# Fitting an antibody to the charged loops of ribosomal protein uL3c

A lysine sits in a loop of large ribosomal subunit protein uL3c (RPL3) from Bigelowiella natans, and the starting antibody Fv surrounds it with tyrosines. All structures here are models, and every verdict on binding is a prediction drawn from them, not a measurement.

Target sequence: AAAARASSSALVALPGGRMIEVPHMTKDYRDVKVCSRQRKWEIREHMRDPIKMGLMGTKAGMTTYYDDEGIAHPVTVIALEAGNVVTQVKTKETDGYDAVQLAYKETRDRTIPWPERQHLRKHGNVKAMKHLKEFKIADVSEFTPGQQLKAEELFEVGDLVDVSGTSSGKGFQGSIRRWGMKRGPMSHGSKSHRQHGSIGCSATPSRVYKGLKMAGRMGNERKTVKKLPVMMVNDEEKYIVVRGSVPGKKGTIVELRPTKIVGKHC

Starting antibody: VH: QVQLVQSGAEVKKPGASVKVSCKASGYTFTDYYMHWVRQAPGQGLEWMGYINPSGGYTRYNEKFKGKATMTSDTSASTAYMELSSLRSDDTAVYYCARGDLYEGYFDYWGQGTTVTVSS VL: DIVMTQSPSTLSASVGDRVTITCKASQSIDSYVAWYQQKPGKAPKLLISDASSLQSGVPSRFSGSGSGTEFTLTISSLQPDDFATYFCQQYDETPYTFGQGTKLEIK

In silico complex, binder last:
Amino acid sequence: AAAARASSSALVALPGGRMIEVPHMTKDYRDVKVCSRQRKWEIREHMRDPIKMGLMGTKAGMTTYYDDEGIAHPVTVIALEAGNVVTQVKTKETDGYDAVQLAYKETRDRTIPWPERQHLRKHGNVKAMKHLKEFKIADVSEFTPGQQLKAEELFEVGDLVDVSGTSSGKGFQGSIRRWGMKRGPMSHGSKSHRQHGSIGCSATPSRVYKGLKMAGRMGNERKTVKKLPVMMVNDEEKYIVVRGSVPGKKGTIVELRPTKIVGKHC
Amino acid sequence: QVQLVQSGAEVKKPGASVKVSCKASGYTFTDYYMHWVRQAPGQGLEWMGYINPSGGYTRYNEKFKGKATMTSDTSASTAYMELSSLRSDDTAVYYCARGDLYEGYFDYWGQGTTVTVSS
Amino acid sequence: DIVMTQSPSTLSASVGDRVTITCKASQSIDSYVAWYQQKPGKAPKLLISDASSLQSGVPSRFSGSGSGTEFTLTISSLQPDDFATYFCQQYDETPYTFGQGTKLEIK
């Protein structure tokens, strides 16, 4: 019964004899999905919604959450460690754009440099924090330096959030996949420092830079998983639960932002 | 000239709540963190947590999480600590103490508020 | 949690004596140590911060030393007003913790 969805692709020979797989085109293209005028309008209206404030958290792990109807959901628990304190509030009048800087995860004073400590003192008299992140939002008027943000005031169960974090590293394989997409790419990159030696030196498209075989790891990049429903918010016990998975391994610092983009097509 | 004046002694029954106040004078209230320290009868000192009056950020000793709630009123230059679900082992003297900026030591202390929990 | 262990628990001494109270931390805390004096029925009074910095208004007979894991409070010549309980406190990381106290009694 599952075989009914078998691909109808065809093989095509290129000059030189290479074969590639091309999806079989049907003579009847009435099923081509066309984004309706109303749907395009709805997406544009949502894109105009004001950008709202988010939070930082720490991936605590995954588990099963049972909703009020008893249905099981795979979920990720995001801990709210000490922090989520507003520091610098930027406005168009003072800085040319509206943003709120958030400090997260308290640390010992000695672990951050004196200039950063003075920055925190100046902006809300905030204790030393491991992470500072700026959130560009539409309206900063409700935020005051030193203010602690509460997740229950920012998010409700059922809200969609985008969760950003650093993906887990893949070591050498990660480097190969990354550089395979850009085969020799960085050799023409910047200042074209031909540190890059040998791999396929002659046949690659342009690119490169220093340390190709030592550079960049697959998976040590910022990634955003979009449109995750908030399943539970608890400021008392300091966690948020979202449906699905988030970037990184247990312990990864993540940023939760209200979802801006809801449409898939058009 | 810096002075921290706490509310008076309280006697409560198990299960009740108490809110201790600490009024500051002689300095700019929002420039310093306010800490709370308890001392059970005949015992040493235990740090309970702090509040940053500028914005209300709090940090609690895990031992007292859920037991204590710290707040402040900047217009009255007053810090508050509420203890909930009181038990007999919550009987102690509770001090407010001003902390130096970025430092966790306490240069000025309130006179202490005795909270007694008995049936 | 960083444990602060004071010794001795009780110390008997006479006016004019030199006394030393020791505080040991369960891990290195650099110089983030404060010392307090507490008299019965009164709030603690800060004597020393940063292991050795004497607070304004505290008599010069009080001194502190140490770094890392061992710290001392020294009173060079005891006065009648010095009979009290003394506490060390670490403030390197939360939760901030105190030693159990040293009661200094008149001999």
């Amino acid at each position: 019964a599952a075989a009914a969805r078998a691909s109808s692709s065809a093989l095509v020979a290129l000059p030189g004899g290479r074969m590639i797989e091309v999806p079989h085109m049907t003579k009847d293209y009435r099923d081509v999905k066309v984004c309706s005028r109303q749907r395009k309008w709805e997406i544009r209206e949502h894109m105009r919604d004001p950008i709202k404030m988010g939070l930082m958290g720490t991936k605590a792990g995954m588990t099963t959450y049972y909703d009020d109807e008893g249905i099981a959901h795979p979920v990720t628990v995001i801990a709210l460690e000490a922090g989520n304190v507003v520091t610098q509030v930027k406005t168009k009048e003072t800085d040319g754009y509206d943003a709120v800087q958030l400090a997260y995860k308290e640390t010992r004073d000695r672990t951050i440099p004196w200039p950063e400590r003075q920055h925190l003192r100046k902006h809300g008299n905030v204790k030393a924090m491991k992470h500072l992140k700026e959130f560009k939002i539409a309206d900063v008027s409700e935020f005051t330096p030193g203010q602690q943000l509460k997740a229950e005031e920012l998010f409700e169960v059922g809200d969609l959030v985008d969760v950003s974090g650093t993906s887990s590293g893949k070591g050498f394989q990660g480097s190969i996949r990354r550089w395979g997409m850009k085969r020799g790419p960085m050799s023409h990159g910047s200042k074209s420092h031909r540190q890059h030696g040998s791999i396929g030196c002659s046949a690659t498209p342009s690119r490169v830079y220093k340390g190709l075989k030592m550079a960049g790891r697959m998976g040590n990049e910022r990634k955003t998983v979009k449109k995750l429903p908030v399943m539970m918010v608890n400021d008392e016990e300091k966690y948020i639960v979202v449906r699905g998975s988030v970037p990184g391994k247990k312990g990864t610092i993540v940023e939760l932002r209200p979802t801006k983009i809801v449409g898939k097509h058009c | 000239q810096v002075q921290l004046v706490q509310s008076g002694a309280e006697v409560k029954k198990p299960g009740a709540s108490v809110k201790v106040s600490c009024k500051a004078s002689g300095y700019t209230f929002t420039d310093y963190y306010m800490h709370w320290v308890r001392q059970a009868p005949g015992q040493g000192l235990e740090w309970m947590g702090y509040i940053n009056p500028s914005g209300g950020y709090t940090r609690y000793n895990e031992k007292f999480k859920g037991k204590a709630t710290m707040t402040s009123d900047t217009s009255a230059s007053t810090a508050y600590m509420e203890l909930s679900s009181l038990r007999s082992d919550d009987t102690a003297v509770y001090y407010c103490a001003r902390g130096d900026l970025y430092e966790g030591y306490f240069d000025y202390w309130g006179q202490g508020t005795t909270v007694t929990v008995s049936s | 949690d960083i444990v602060m262990t004071q010794s001795p628990s009780t110390l008997s001494a006479s006016v004019g004596d030199r006394v030393t109270i020791t505080c040991k931390a369960s891990q290195s805390i650099d110089s983030y140590v404060a010392w307090y004096q507490q008299k019965p029925g009164k709030a603690p009074k800060l004597l020393i911060s940063d292991a050795s910095s004497l607070q304004s208004g505290v008599p010069s007979r009080f001194s502190g030393s140490g770094s890392g894991t061992e710290f001392t409070l020294t009173i060079s010549s005891l006065q009648p007003d010095d009979f009290a309980t003394y506490f060390c406190q670490q403030y390197d990381e939360t939760p901030y913790t105190f030693g159990q106290g040293t009661k200094l009694e008149i001999k």

That lysine is K127. Nearby, E106 meets the heavy chain (VH), while R108 and R110 pair with acidic side chains of the light chain (VL). Antibody residues carry a VH or VL prefix, and all others belong to the target. Numbering runs sequentially along each chain. Each variant is compared with its parent, the best design so far.

## Around E106 and N125

What happens when VH R59K, VH E103W and VL T94S come together? The variant ranks far lower. In the parent, VH R59 in CDR-H2 rests against A82 and forms a salt bridge with E106, while the other two residues only graze the target. The variant cannot be placed reliably, so no single mutation can be blamed.

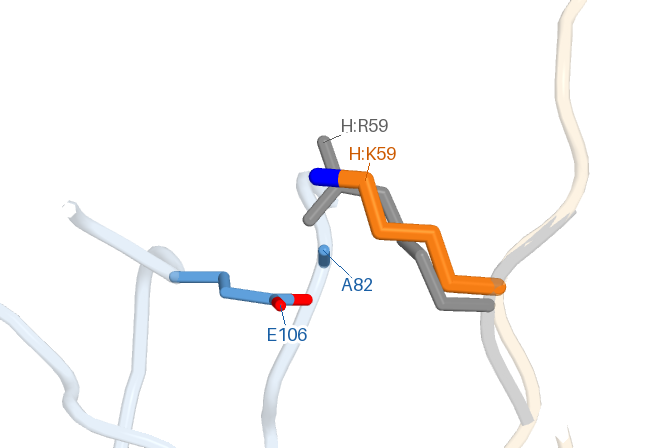
VH R59K beside A82 and E106, with the old side chain gray, the new one orange and target residues blue. Each close-up shows one of several predicted models, with close polar atoms joined by dashes; the text goes by what most predictions agree on, which may be fewer bonds.

How does VH D31H fare alongside VH G56L? The pair is predicted to bind much more weakly. The backbone of VH D31 in CDR-H1 hydrogen-bonds to N125, and VH G56 in CDR-H2 skims G146 and Q148. Leucine might not fit where glycine does, but the new model is too uncertain to tell.

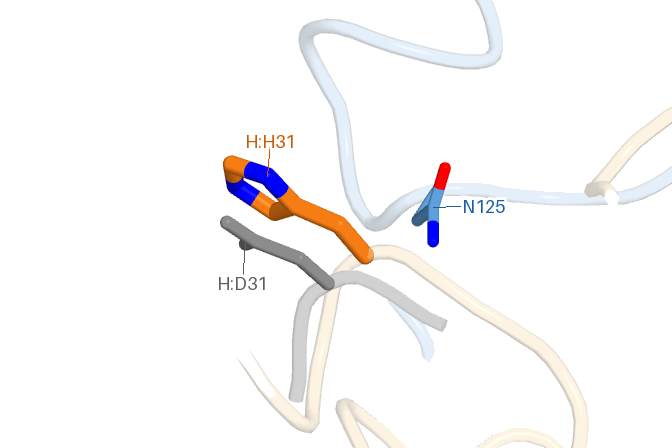
VH D31H next to N125.

What if VH R59K is paired with VL T94R in CDR-L3? This is probably a weaker binder in the prediction. VH K59 still touches E106 but lacks the salt bridge. VL R94 takes over that bridge and hydrogen-bonds to the T107 backbone, yet it also brings positive charge near K127, which may offset those gains.

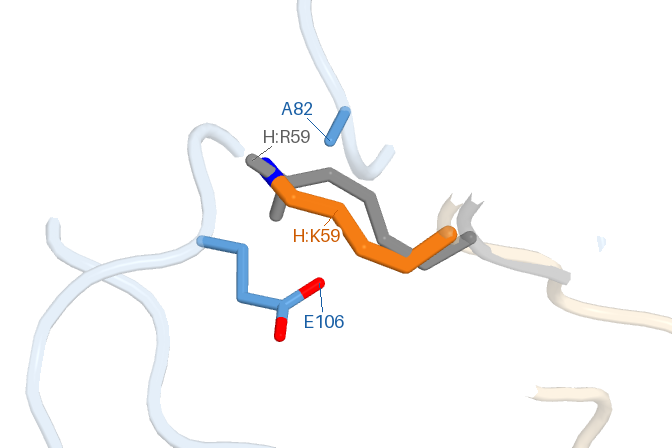
VH R59K with A82 and E106.

## The VH framework and E237

Does VH K65R, a framework mutation, make a difference? It is predicted to bind far more tightly and becomes the parent. The lysine only brushes E236, E237 and K238. Arginine forms a salt bridge with E237, hydrogen-bonds to the E236 backbone and lies against R18. Its longer reach and broad guanidinium group apparently outweigh any repulsion from R18.

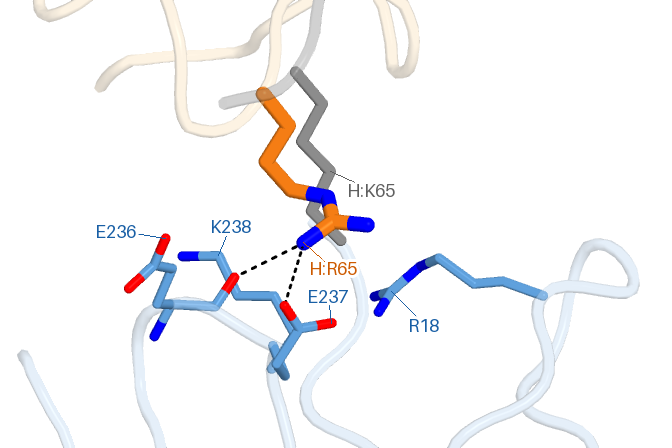
VH K65R among R18, E236, E237 and K238.

## CDR-H2 and CDR-L3

What comes of VH S54E with VL D92Y? The combination is computed to be strongly unfavorable. VH S54 has little contact, whereas VL D92 makes salt bridges with R108 and R110. Neutral tyrosine cannot replace that charge pairing, a plausible cause, although both mutations remain suspects and the variant has no dependable binding geometry.

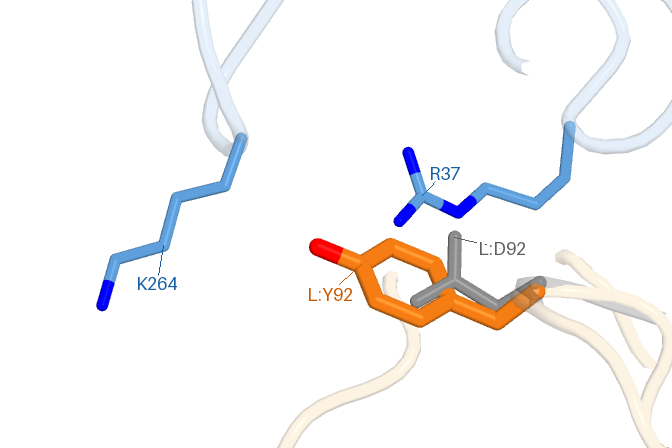
VL D92Y with R37 and K264, the parent superimposed on the variant's pose.

And VH Y57D, VH R59H and VL E93W together? They rank far below the parent. VH Y57 covers V85, M129 and Q148 and joins VH R59 in holding E106, while VL E93 leans on R108. Removing the ring and making E106's surroundings more negative could both hurt, but the new arrangement is too doubtful to confirm it.

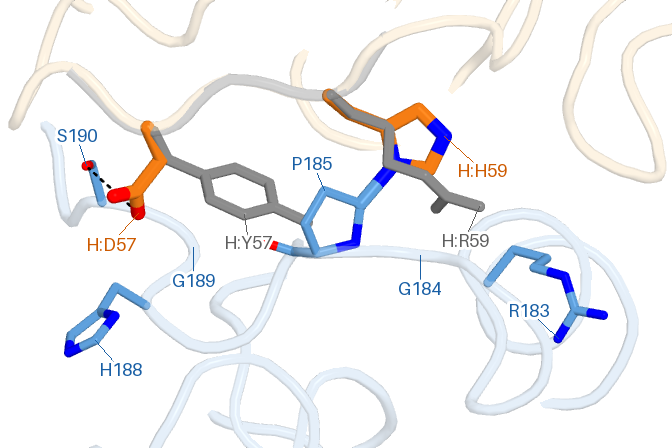
VH Y57D and VH R59H with R183, P185, H188 and neighbors, the parent overlaid on the new pose.

## CDR-H3 and other VH contacts

How do VH D100E, VH L101I and VL T94S compare? They rank slightly higher, and all three are carried forward. In CDR-H3, VH E100 keeps the salt bridge to R121, and VH I101 lets go of R121 while still covering N125 through K127. Neighboring VH Y102 gains contact with K127, A128 and the V126 backbone, while VL S94 has no lasting partner. The loop may settle more snugly, though the credit cannot be divided.

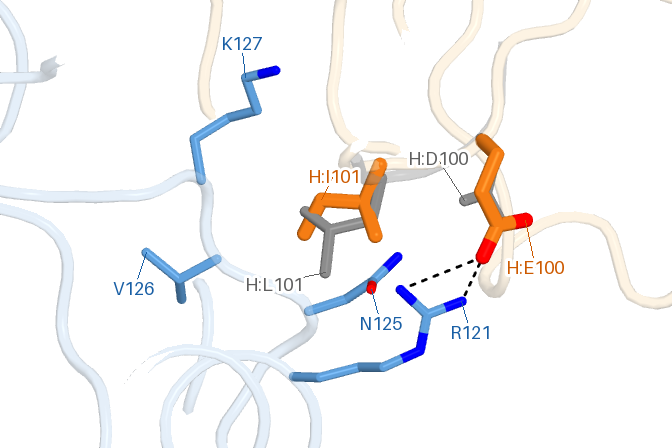
VH L101I and VH D100E against R121, N125, V126 and K127.

What about combining VH R59K, VH R65K and VH E100D? The result is expected to be a much weaker binder. The bridges to E106 and R121 survive, but VH K65 loses E236, E237 and R18, and VH E62 loses its bridge to R18. Given the earlier single mutation, VH position 65 is the likeliest cause.

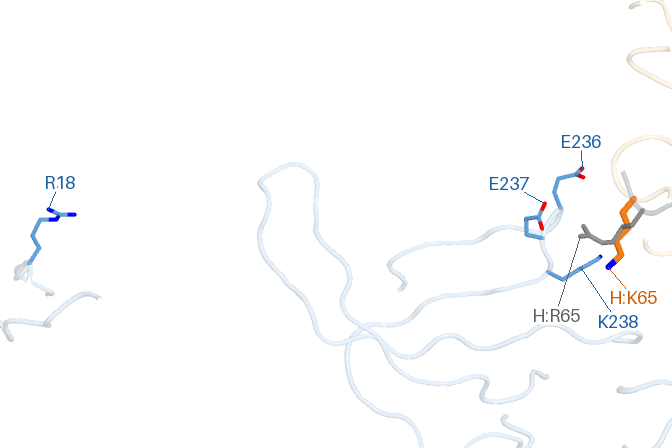
VH R65K near R18, E236, E237 and K238.

What does VH I101L do alone? It ranks about level, so the parent stays. Leucine regains R121 and VL D30 settles against R110, while VH E62 and VH R65 lose touch with R18. Either hydrophobic side chain seems to suit this spot.

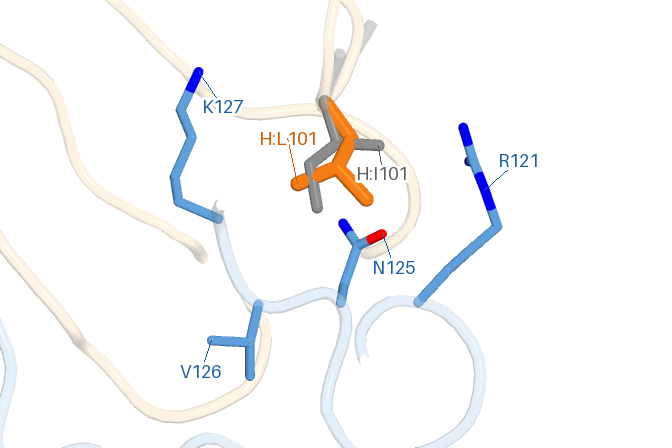
VH I101L beside R121, N125, V126 and K127.

And VH R59K by itself? Predicted binding is essentially unchanged, and the mutation is not kept. Lysine preserves both the A82 contact and the E106 salt bridge. A backbone hydrogen bond to Q148 shifts from VH T58 to VH G55, and VH R65 loses its bond to E236. The earlier setbacks involving VH R59K therefore probably depend on the accompanying mutations.

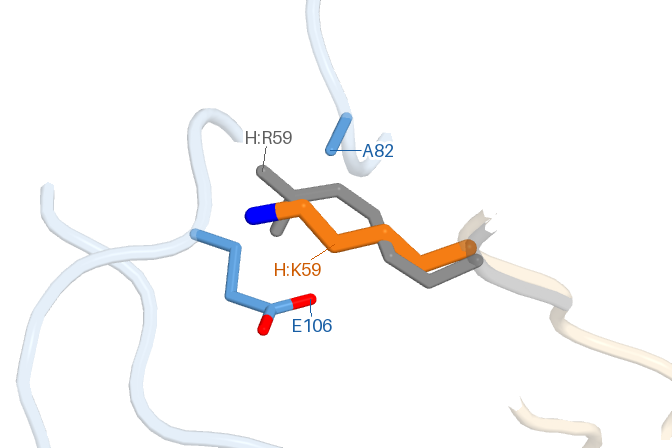
VH R59K facing A82 and E106.

## R110 and the loop around N125

What happens when VH I101L is joined by VL S28D in CDR-L1? This variant is predicted to bind slightly better and takes over as parent. Leucine again reaches R121. Where the serine hardly meets R110, VL D28 hydrogen-bonds to it through its own backbone. Since VH I101L alone is neutral, the aspartate probably supplies the gain, perhaps helped by its negative charge.

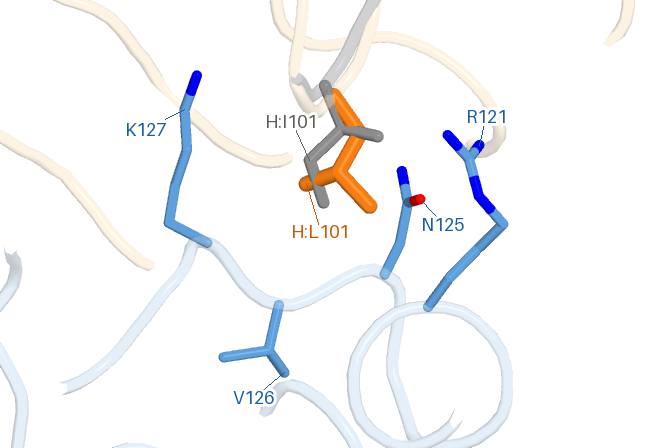
VH I101L with R121 and the stretch from N125 to K127.

Where do VH Y33E and VH R59Y leave the design? It ranks far lower, with no trustworthy placement. In the parent, VH Y33 in CDR-H1 lies on N125 and K127 and hydrogen-bonds to their backbones. The mutations remove both that ring and a positive partner for E106, and either loss could matter.

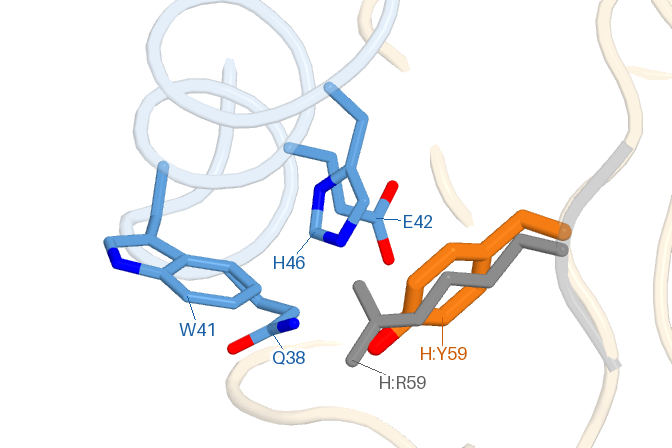
VH R59Y with Q38, W41, E42 and H46, the parent aligned to the new pose.

Do VH S54T, VH T58E and VH E103S shift the ranking? Hardly at all, and the parent remains. VH T54 gains contact with G124, VH E58 gives up the backbone hydrogen bond to Q148, and VH position 103 stays at the fringe of D109. The small gain and loss may cancel.

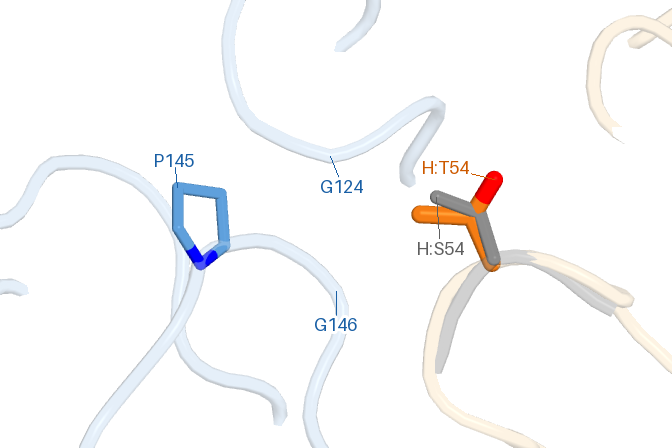
VH S54T near G124, P145 and G146.

What is the effect of swapping one ring for another with VH Y33H? The variant is predicted to bind far worse and finds no convincing orientation. Histidine is shorter and lacks the hydroxyl, so it probably cannot both rest on N125 and K127 and reach their backbones as tyrosine does. The same reasoning fits the earlier glutamate.

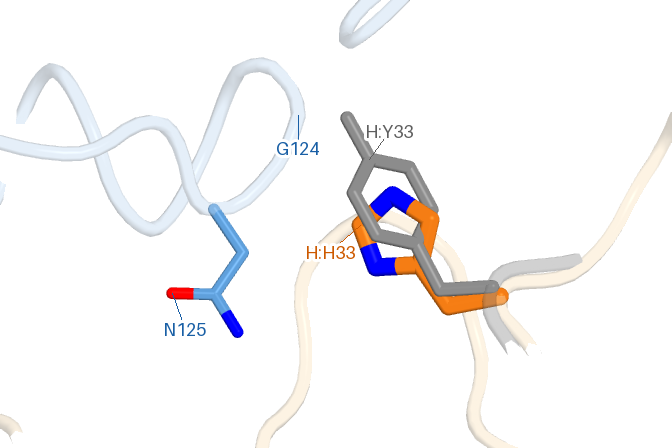
VH Y33H with G124 and N125, the parent superimposed on the variant's pose.

## What this surface asks of a binder

The best design carries VH K65R, VH D100E, VL S28D and VL T94S. It ranks far above the start, and its interface is modeled with confidence.

Final antibody: VH: QVQLVQSGAEVKKPGASVKVSCKASGYTFTDYYMHWVRQAPGQGLEWMGYINPSGGYTRYNEKFRGKATMTSDTSASTAYMELSSLRSDDTAVYYCARGELYEGYFDYWGQGTTVTVSS VL: DIVMTQSPSTLSASVGDRVTITCKASQDIDSYVAWYQQKPGKAPKLLISDASSLQSGVPSRFSGSGSGTEFTLTISSLQPDDFATYFCQQYDESPYTFGQGTKLEIK

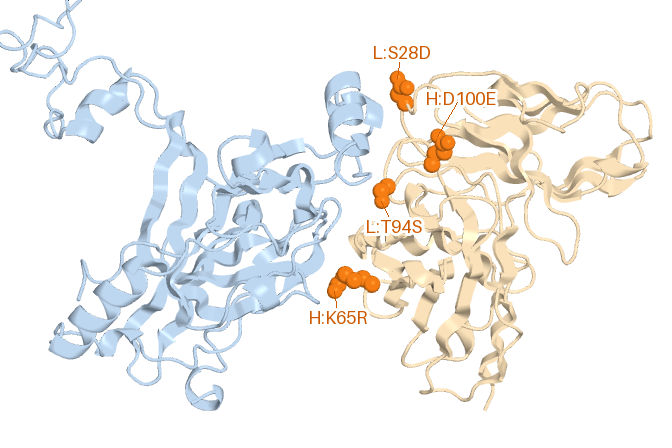
The final complex, with the target pale blue, the antibody pale orange and side chains that differ from the start as orange spheres.

The predictions most clearly favor arginine at VH 65, reaching E237, and tyrosine at VH 33, holding N125 and K127. Around E106, they favor a positive side chain at VH 59, either arginine or lysine, alongside VH Y50 and VH Y57. Leucine or isoleucine serves at VH 101, next to the broad contact made by VH Y102. Facing R108 and R110, the preferred design has aspartates at VL 28, 30 and 92.

The models argue against lysine at VH 65 and against shortening VH Y33. More tentatively, because the evidence comes from combined mutations, they disfavor removing the VH Y57 ring, neutralizing VL D92 or adding positive charge beside K127.